# Designing a minibinder against bacterial thioredoxin

Target, bacterial thioredoxin: MVITCPSCQAKNAVEAGKLDKEPVCGKCQAKLPMPDAPVELGDSDFDKIVKESKLPVLVDFWAPWCGPCRMMSPILENMAKKYAGKLLVAKLNTDDNPQTPASFGIRGIPTMILFRGGQEASRQVGAVPEAMLEKMVGVA

Starting binder: QDYDPSDEEFRRFVREFYRRQGFEPDEEDIKEMREYRAIYSDISFEEFKELMDRKYEEFRRRQ

Computed backbone of the complex, before any changes:
């Protein structure tokens, strides 16, 4: 995944499995923050990110034309910030990335799937309040 | 057919499109839909509206 250094703005490629190892910026050596906004996933990096992550990964499957999906966006932004370091929040655009949703049998969006240790632990189909999603992931 | 609608025409479409789904869009939602429209810049605005309606209708049907 890519993390922008807050000190020098350099982009750093960091493996999801190394986030707990206090990575530093390759340019200025400043400590890189844990992700505090949803990360973008696609068919090409989904398996790697989900399998390498030491944190639970909450993935939002969405599309731009989907109104209920838009309702989830601020909730996911808030959860990504609120639980930075405890939960990795990610989004996957199903218009651009059809293979991953098909492999998980996704028939409706939004669908949020929680992954633990690279395996699906639970899923929520349809837009829901933040509290229900927090309960599903076990962070509230 | 018009490839580039006025800003007010585009905003009206976006509001009506999302409101049919029970969602009230804000300025960020309109901005993101404009970015999505840009991906389809090779079709007219009328064709884009039809595409959006088709995508929503296909999804709305439950299997």
């Amino acid at each position: 995944m890519v993390i922008t250094c807050p000190s020098c703005q350099a982009k750093n490629a960091v493996e999801a499995g190394k986030l707990d190892k206090e990575p530093v910026c390759g340019k200025c050596q400043a400590k890189l923050p844990m992700p505090d906004a949803p990360v973008e996933l696609g068919d090409s990096d989904f398996d790697k990110i989900v399998k390498e992550s030491k944190l639970p990964v909450l993935v939002d499957f969405w599309a731009p034309w989907c109104g209920p999906c838009r309702m989830m966006s601020p909730i996911l932004e808030n959860m990504a910030k609120k639980y930075a370091g405890k939960l990795l929040v990610a989004k996957l655009n199903t218009d651009d990335n059809p293979q991953t949703p098909a492999s998980f049998g996704i028939r409706g969006i939004p669908t949020m799937i929680l992954f633990r240790g690279g395996q699906e632990a639970s899923r929520q189909v349809g837009a829901v309040p933040e509290a229900m999603l927090e309960k599903m992931v076990g962070v509230a | 057919q018009d490839y580039d609608p006025s800003d007010e025409e585009f905003r009206r479409f976006v509001r009506e499109f999302y409101r049919r789904q029970g969602f009230e869009p804000d300025e960020e939602d309109i901005k993101e839909m404009r970015e999505y429209r840009a991906i389809y810049s090779d079709i007219s605005f009328e064709e884009f509206k039809e595409l959006m309606d088709r995508k929503y209708e296909e999804f709305r049907r439950r299997q």

All structures and binding outcomes here are computed predictions, and none comes from an experiment.

## Tyr18Leu + Gln21Leu

Q: What happens when two polar residues in the binder's first helix become leucines?

A: Predicted binding is weaker. Neither the starting design nor this variant settles reliably on the target, so contacts cannot explain the difference. The starting design remains the template, the best design so far, on which each variant is built.

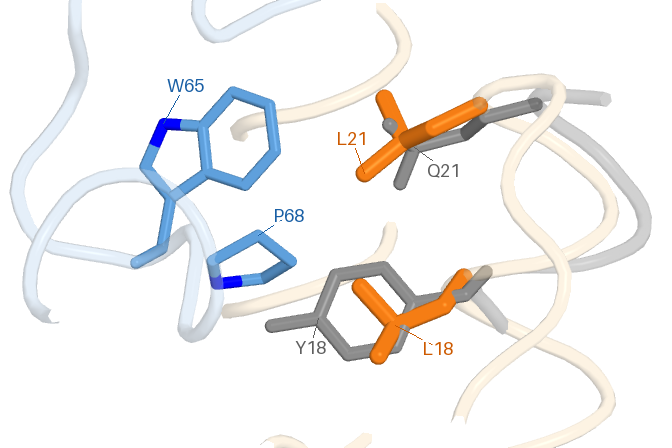
Tyr18Leu + Gln21Leu near target Trp65 and Pro68, with the old binder overlaid on the new pose (old side chains gray, new orange, target residues blue). These views use one predicted model apiece and draw its polar contacts as dashes; the text goes by what most predictions agree on, which may be fewer bonds.

## Arg15Ile + Arg60Phe

Q: How does the binder fare with hydrophobic residues replacing arginines in its first helix and tail?

A: Predicted binding is stronger, and a defined pose emerges. Phe60 lies against target Trp65 and Pro68, plausibly suiting their nonpolar rings, while Ile15 makes no lasting contact. Neither change is tested alone, and both enter the template.

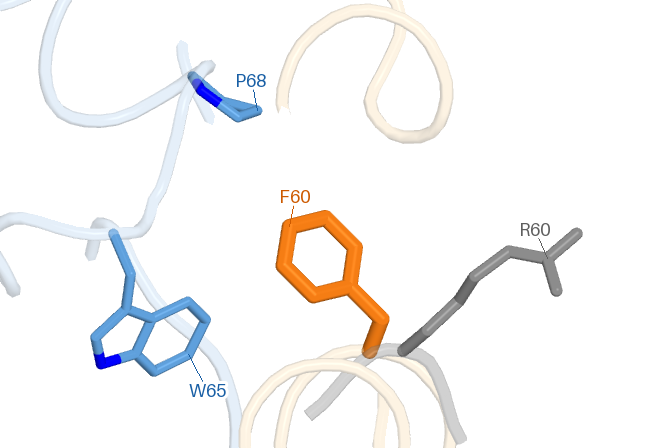
Arg60Phe beside target Trp65 and Pro68.

## Tyr36Gln

Q: What does glutamine do in place of Tyr36, in the binder's second helix?

A: It is predicted to weaken binding. Tyr36 rests on target Pro64, Trp65 and Asp95 and hydrogen-bonds to Asp95, whereas the variant has no dependable pose. Glutamine can also hydrogen-bond, but probably lacks the ring's breadth and reach. Tyr36 stays.

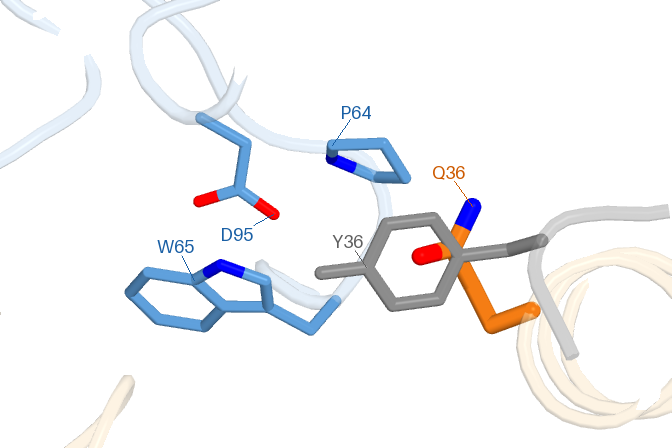
Tyr36Gln with target Pro64, Trp65 and Asp95.

## Phe59Tyr

Q: Does adding a hydroxyl to Phe59, in the binder's third helix, matter?

A: Yes, predicted binding is much stronger. Phe59 touches target Trp65, Gly108 and Ile109. Tyrosine keeps these and adds Thr94, Ile106 and Arg107, although binder Tyr18 loses contact with target Arg70. No hydrogen bond appears for the hydroxyl, so the likely benefit is a fuller fit between the target's loops. Tyr59 joins the template.

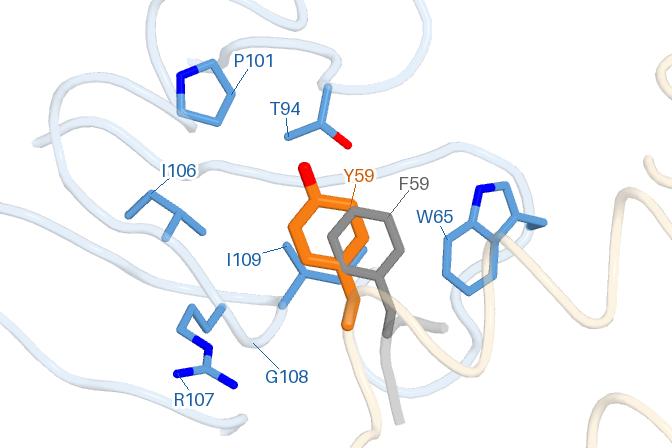
Phe59Tyr among target Trp65, Thr94 and Ile106 through Ile109.

## Phe23Tyr + Tyr36Asn

Q: What follows from tyrosine in the loop after the binder's first helix, together with asparagine at 36?

A: Predicted binding is much weaker, and the pose becomes uncertain. In the template, Phe23 covers target Gly67, Arg70 and Met71, while Tyr36 hydrogen-bonds to target Asp95. The earlier glutamine result makes losing the ring at 36 the likelier cause. Neither change is kept.

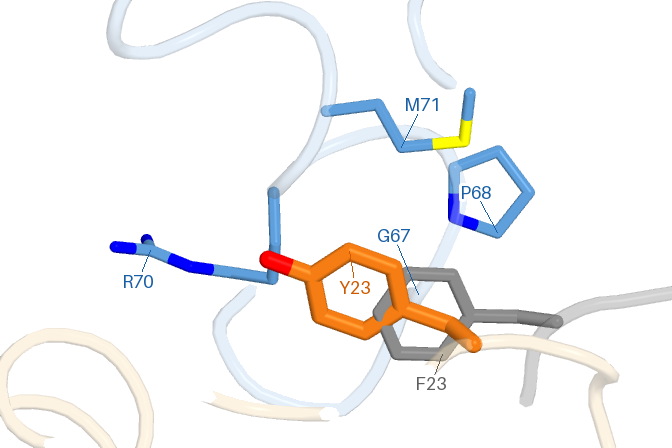
Phe23Tyr near target Gly67, Pro68, Arg70 and Met71.

## Phe23Leu

Q: How does leucine compare with phenylalanine at binder position 23?

A: The change is predicted to weaken binding greatly. Leu23 still touches target Gly67 and Met71, but trades Arg70 for Pro68. Glycine leaves the target's backbone exposed here, and a flat ring may cover it better than a branched chain. The template keeps Phe23.

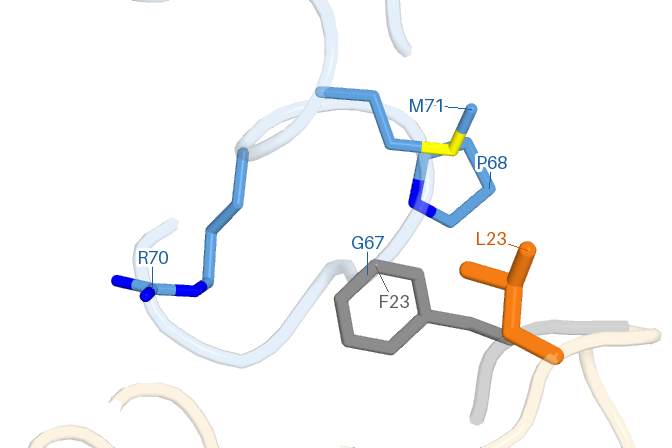
Phe23Leu against target Gly67, Pro68, Arg70 and Met71.

## Tyr36Val + Tyr59Leu

Q: What if two of the binder's interface tyrosines become aliphatic?

A: Predicted binding is far weaker. Val36 reaches only target Pro64, giving up Trp65 and the Asp95 hydrogen bond. Leu59 holds target Trp65 and Ile109 and adds Cys66, but drops Thr94 and Ile106 through Gly108. Binder Met52 and Phe60 also leave Trp65.

A new hydrogen bond from binder Arg62 to the backbone of target Arg107 evidently cannot compensate. Smaller side chains seem to underfill these sites, so both tyrosines stay.

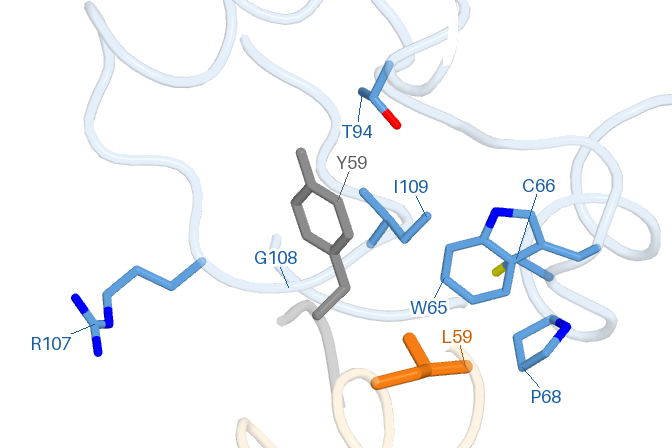
Tyr59Leu near target Trp65, Cys66, Thr94 and Arg107 through Ile109.

## Phe23Tyr + Glu32Arg

Q: How does tyrosine at 23 fare alongside a charge reversal in the binder's second helix?

A: The pair is predicted to strengthen binding. Tyr23 lies on target Gly67, Pro68 and Met71, the same partners leucine had, which suggests that ring shape matters. Position 32 swaps a salt bridge with target Arg70 for a nearby like charge, normally a penalty.

However, binder Asp26 now forms a salt bridge with Arg70 and binder Glu28 leans against it, perhaps offsetting that cost. Both changes carry forward, with their separate effects unknown.

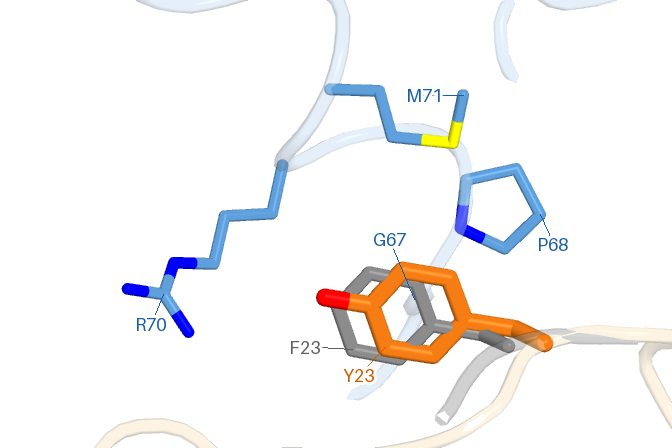
Phe23Tyr alongside target Gly67, Pro68, Arg70 and Met71.

## Lys31Glu + Lys49Arg

Q: What comes of replacing lysines in the binder's second and third helices?

A: Predicted binding is about the same. Neither position holds a contact with the target before or after. Binder Glu28 gains a salt bridge to target Arg70 without evident benefit, and the template is unchanged.

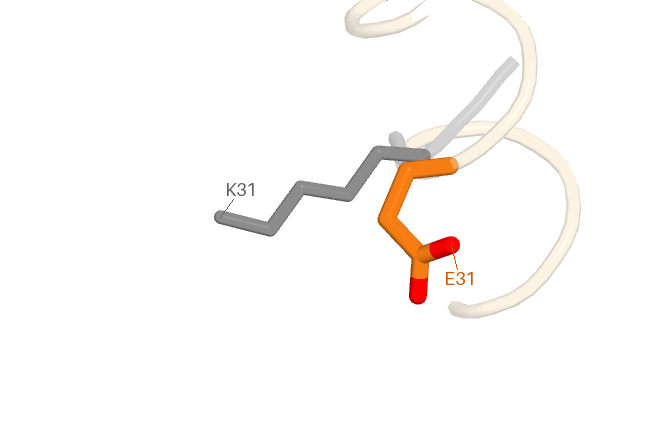
Lys31Glu, with no target residue close enough to draw.

## Glu28Gln + Lys55Gln

Q: What happens when two charged binder residues become neutral amides?

A: Predicted binding is much weaker, with no reliable pose. In the template, Glu28 touches target Arg70, while Lys55, in the third helix, lies along target Trp65 and forms a salt bridge with Asp95. Lost charge pairing is a plausible cause, though either change could be responsible. Both are discarded.

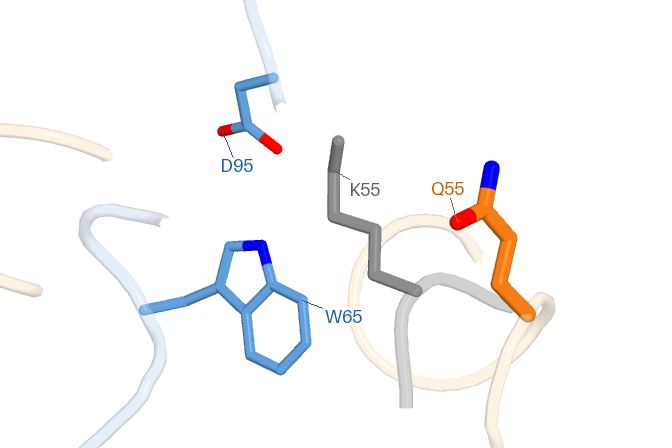
Lys55Gln near target Trp65 and Asp95, with the variant overlaid on the template's pose.

## Gln1Asn

Q: Does shortening the binder's first residue make a difference?

A: Predicted binding is essentially unchanged. Neither amide engages the target from this terminal position, and Gln1 stays.

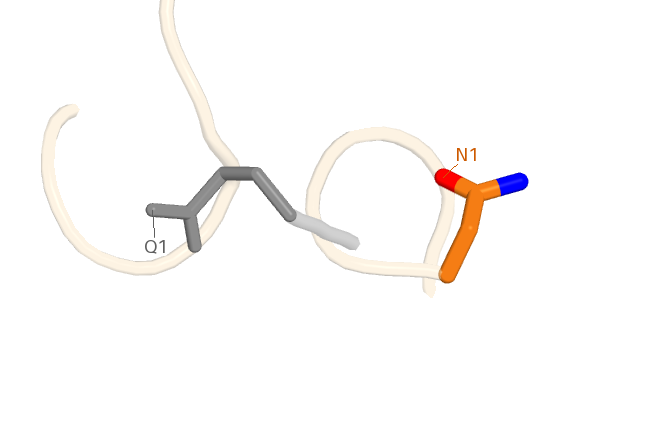
Gln1Asn, with the old binder overlaid on the new pose and no target residue near enough to show.

## Gln21Lys

Q: What does a positive charge do at position 21 of the binder's first helix?

A: It is predicted to weaken binding sharply. Gln21 hydrogen-bonds to the backbone of target Trp65 and Gly67 and touches Pro68, while lysine keeps none of this. An amide can both donate and accept hydrogen bonds, which probably suits this stretch of backbone. Binder Tyr18 and Arg32 find new hydrogen bonds to the target's backbone, apparently too little in return. Gln21 is retained.

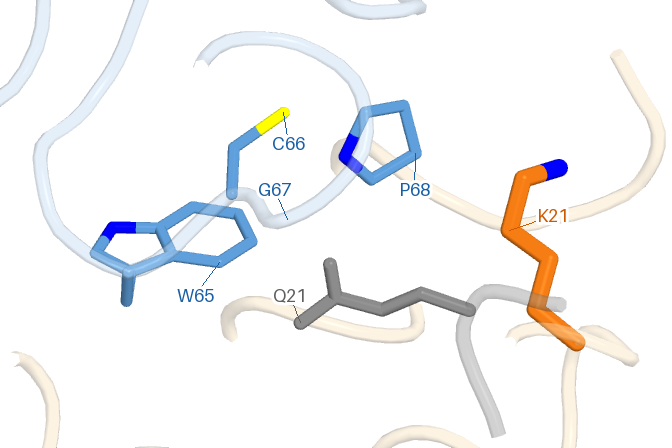
Gln21Lys beside target Trp65, Cys66, Gly67 and Pro68.

## Tyr56Phe + Phe60Val

Q: What is the effect of trimming two aromatic residues toward the end of the binder?

A: Predicted binding is far weaker. Position 56 only grazes target Trp65 with either ring. Val60 keeps target Pro68 but exchanges Trp65 for Cys66, and binder Asp26, Glu28 and Asp29 lose contacts with target Arg70. Removing the ring at 60 may shift the whole binder, though that change is not isolated. The template stands.

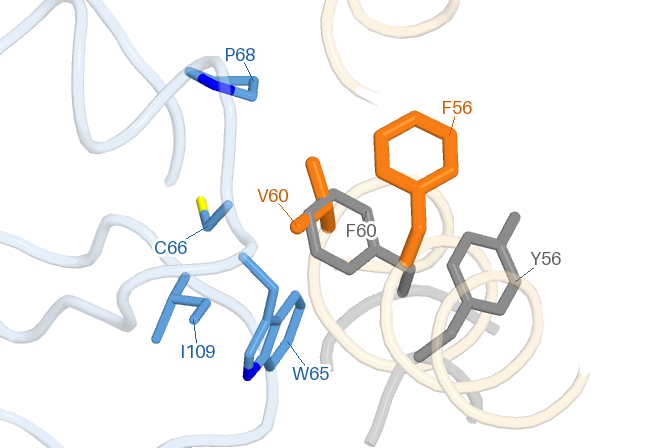
Tyr56Phe + Phe60Val near target Trp65, Cys66, Pro68 and Ile109.

## Gln21Glu + Asp29Glu

Q: How does the binder respond to glutamate at both 21 and 29?

A: Predicted binding is much weaker, and no trustworthy pose remains. Glutamate has the shape of Gln21 but cannot donate a hydrogen bond to the target's backbone. Lengthening Asp29, in the second helix, may also disturb its salt bridge with target Arg70. Neither change is adopted.

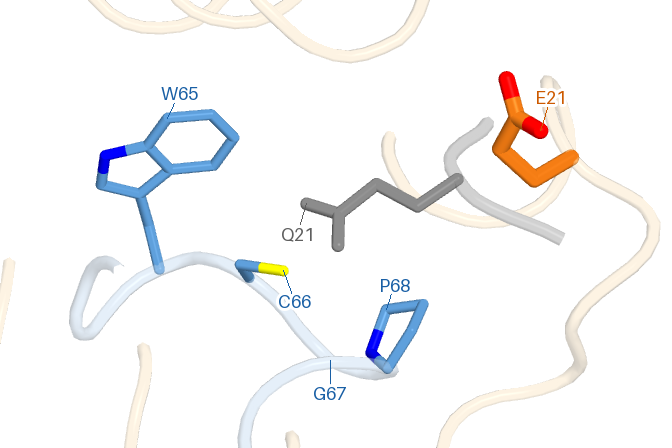
Gln21Glu next to target Trp65, Cys66, Gly67 and Pro68.

## Phe13Trp + Lys31Glu + Ile39Lys + Arg61Pro

Q: What do three changes in the binder's first two helices and a proline in its tail do together?

A: They are predicted to strengthen binding. Positions 13, 31 and 39 have no stable target contact before or after. Pro61 just brushes target Arg107, which Arg61 does not, while binder Tyr59 loses that contact. These contacts do not explain the gain, though proline might stiffen the tail. All four enter the template.

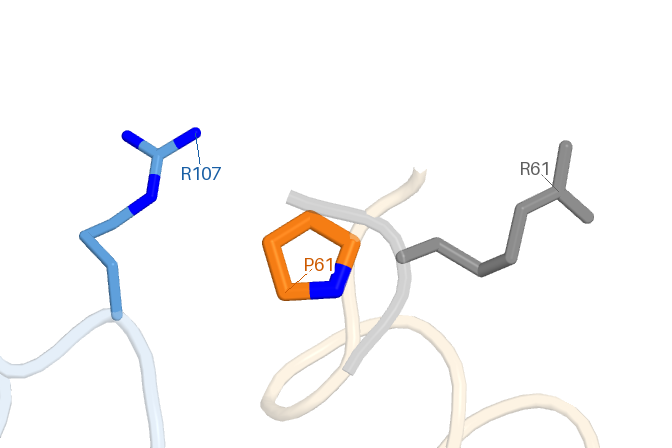
Arg61Pro near target Arg107.

## Asp29Leu + Arg32Tyr

Q: What if the two charged binder residues facing target Arg70 become uncharged?

A: Predicted binding is far weaker. Tyr32 removes the like-charge pairing and touches target Pro64, but Leu29 can only rest against Arg70, without aspartate's salt bridge. Binder Gln21 and Tyr23 also slip off target Pro68, and binder Met33 off Trp65. The lost bridge and this rearrangement may outweigh any relief from repulsion. Both changes are dropped.

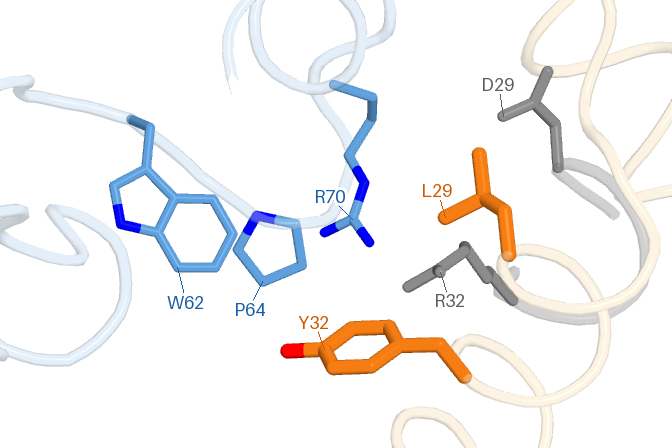
Asp29Leu + Arg32Tyr with target Trp62, Pro64 and Arg70.

## Tyr23Arg + Tyr59Met

Q: How do long, flexible side chains compare with the binder's tyrosines at 23 and 59?

A: They are predicted to weaken binding greatly. Arg23 touches only target Gly67, losing Pro68 and Met71. Met59 retains target Trp65, Thr94 and Ile109 and makes a backbone hydrogen bond with Gly108, but loses Ile106. As with the leucines, the missing rings probably matter. The template keeps both tyrosines.

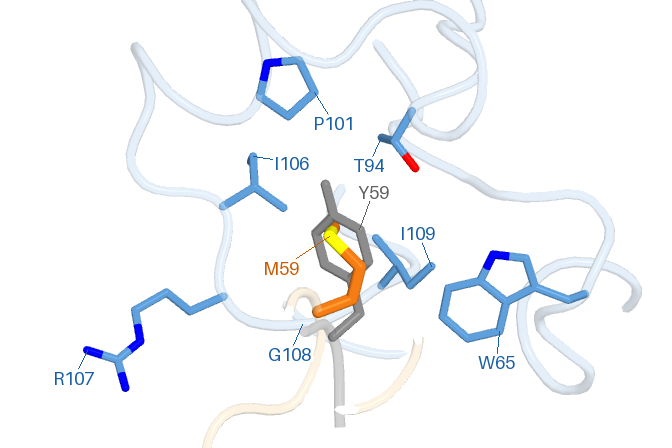
Tyr59Met among target Trp65, Thr94 and Ile106 through Ile109.

## The resulting design

The best design combines Phe13Trp + Arg15Ile + Phe23Tyr + Lys31Glu + Glu32Arg + Ile39Lys + Phe59Tyr + Arg60Phe + Arg61Pro. Its predicted binding is much stronger than the starting design's, and its modelled interface is well defined.

Final binder: QDYDPSDEEFRRWVIEFYRRQGYEPDEEDIERMREYRAKYSDISFEEFKELMDRKYEEYFPRQ

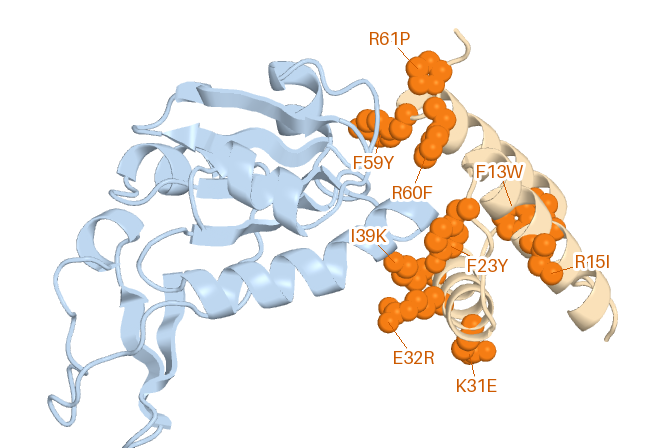
The final complex, with the target pale blue, the binder pale orange and side chains that differ from the start as orange spheres.

## What this target wants

The predictions favor surrounding target Trp65 with rings and nonpolar surface, supplied by binder Phe17, Met33, Tyr36, Met52, Tyr59, Phe60 and the chain of Lys55. Tyrosine is preferred at 59, where it extends to target Thr94 and Ile106, and at 36, where it hydrogen-bonds to target Asp95. Position 23 favors an aromatic ring over target Gly67, Pro68 and Met71.

Around these, the predictions favor polar partners: binder Gln21 for the backbone of target Trp65 and Gly67, binder Asp29 for target Arg70, and binder Lys55 for target Asp95. Support for the two salt bridges comes from paired changes and is less direct.

They argue against losing the rings at binder positions 23, 36, 59 and 60, placing a charge at 21, or removing those salt bridges. Positions away from the target appear more tolerant.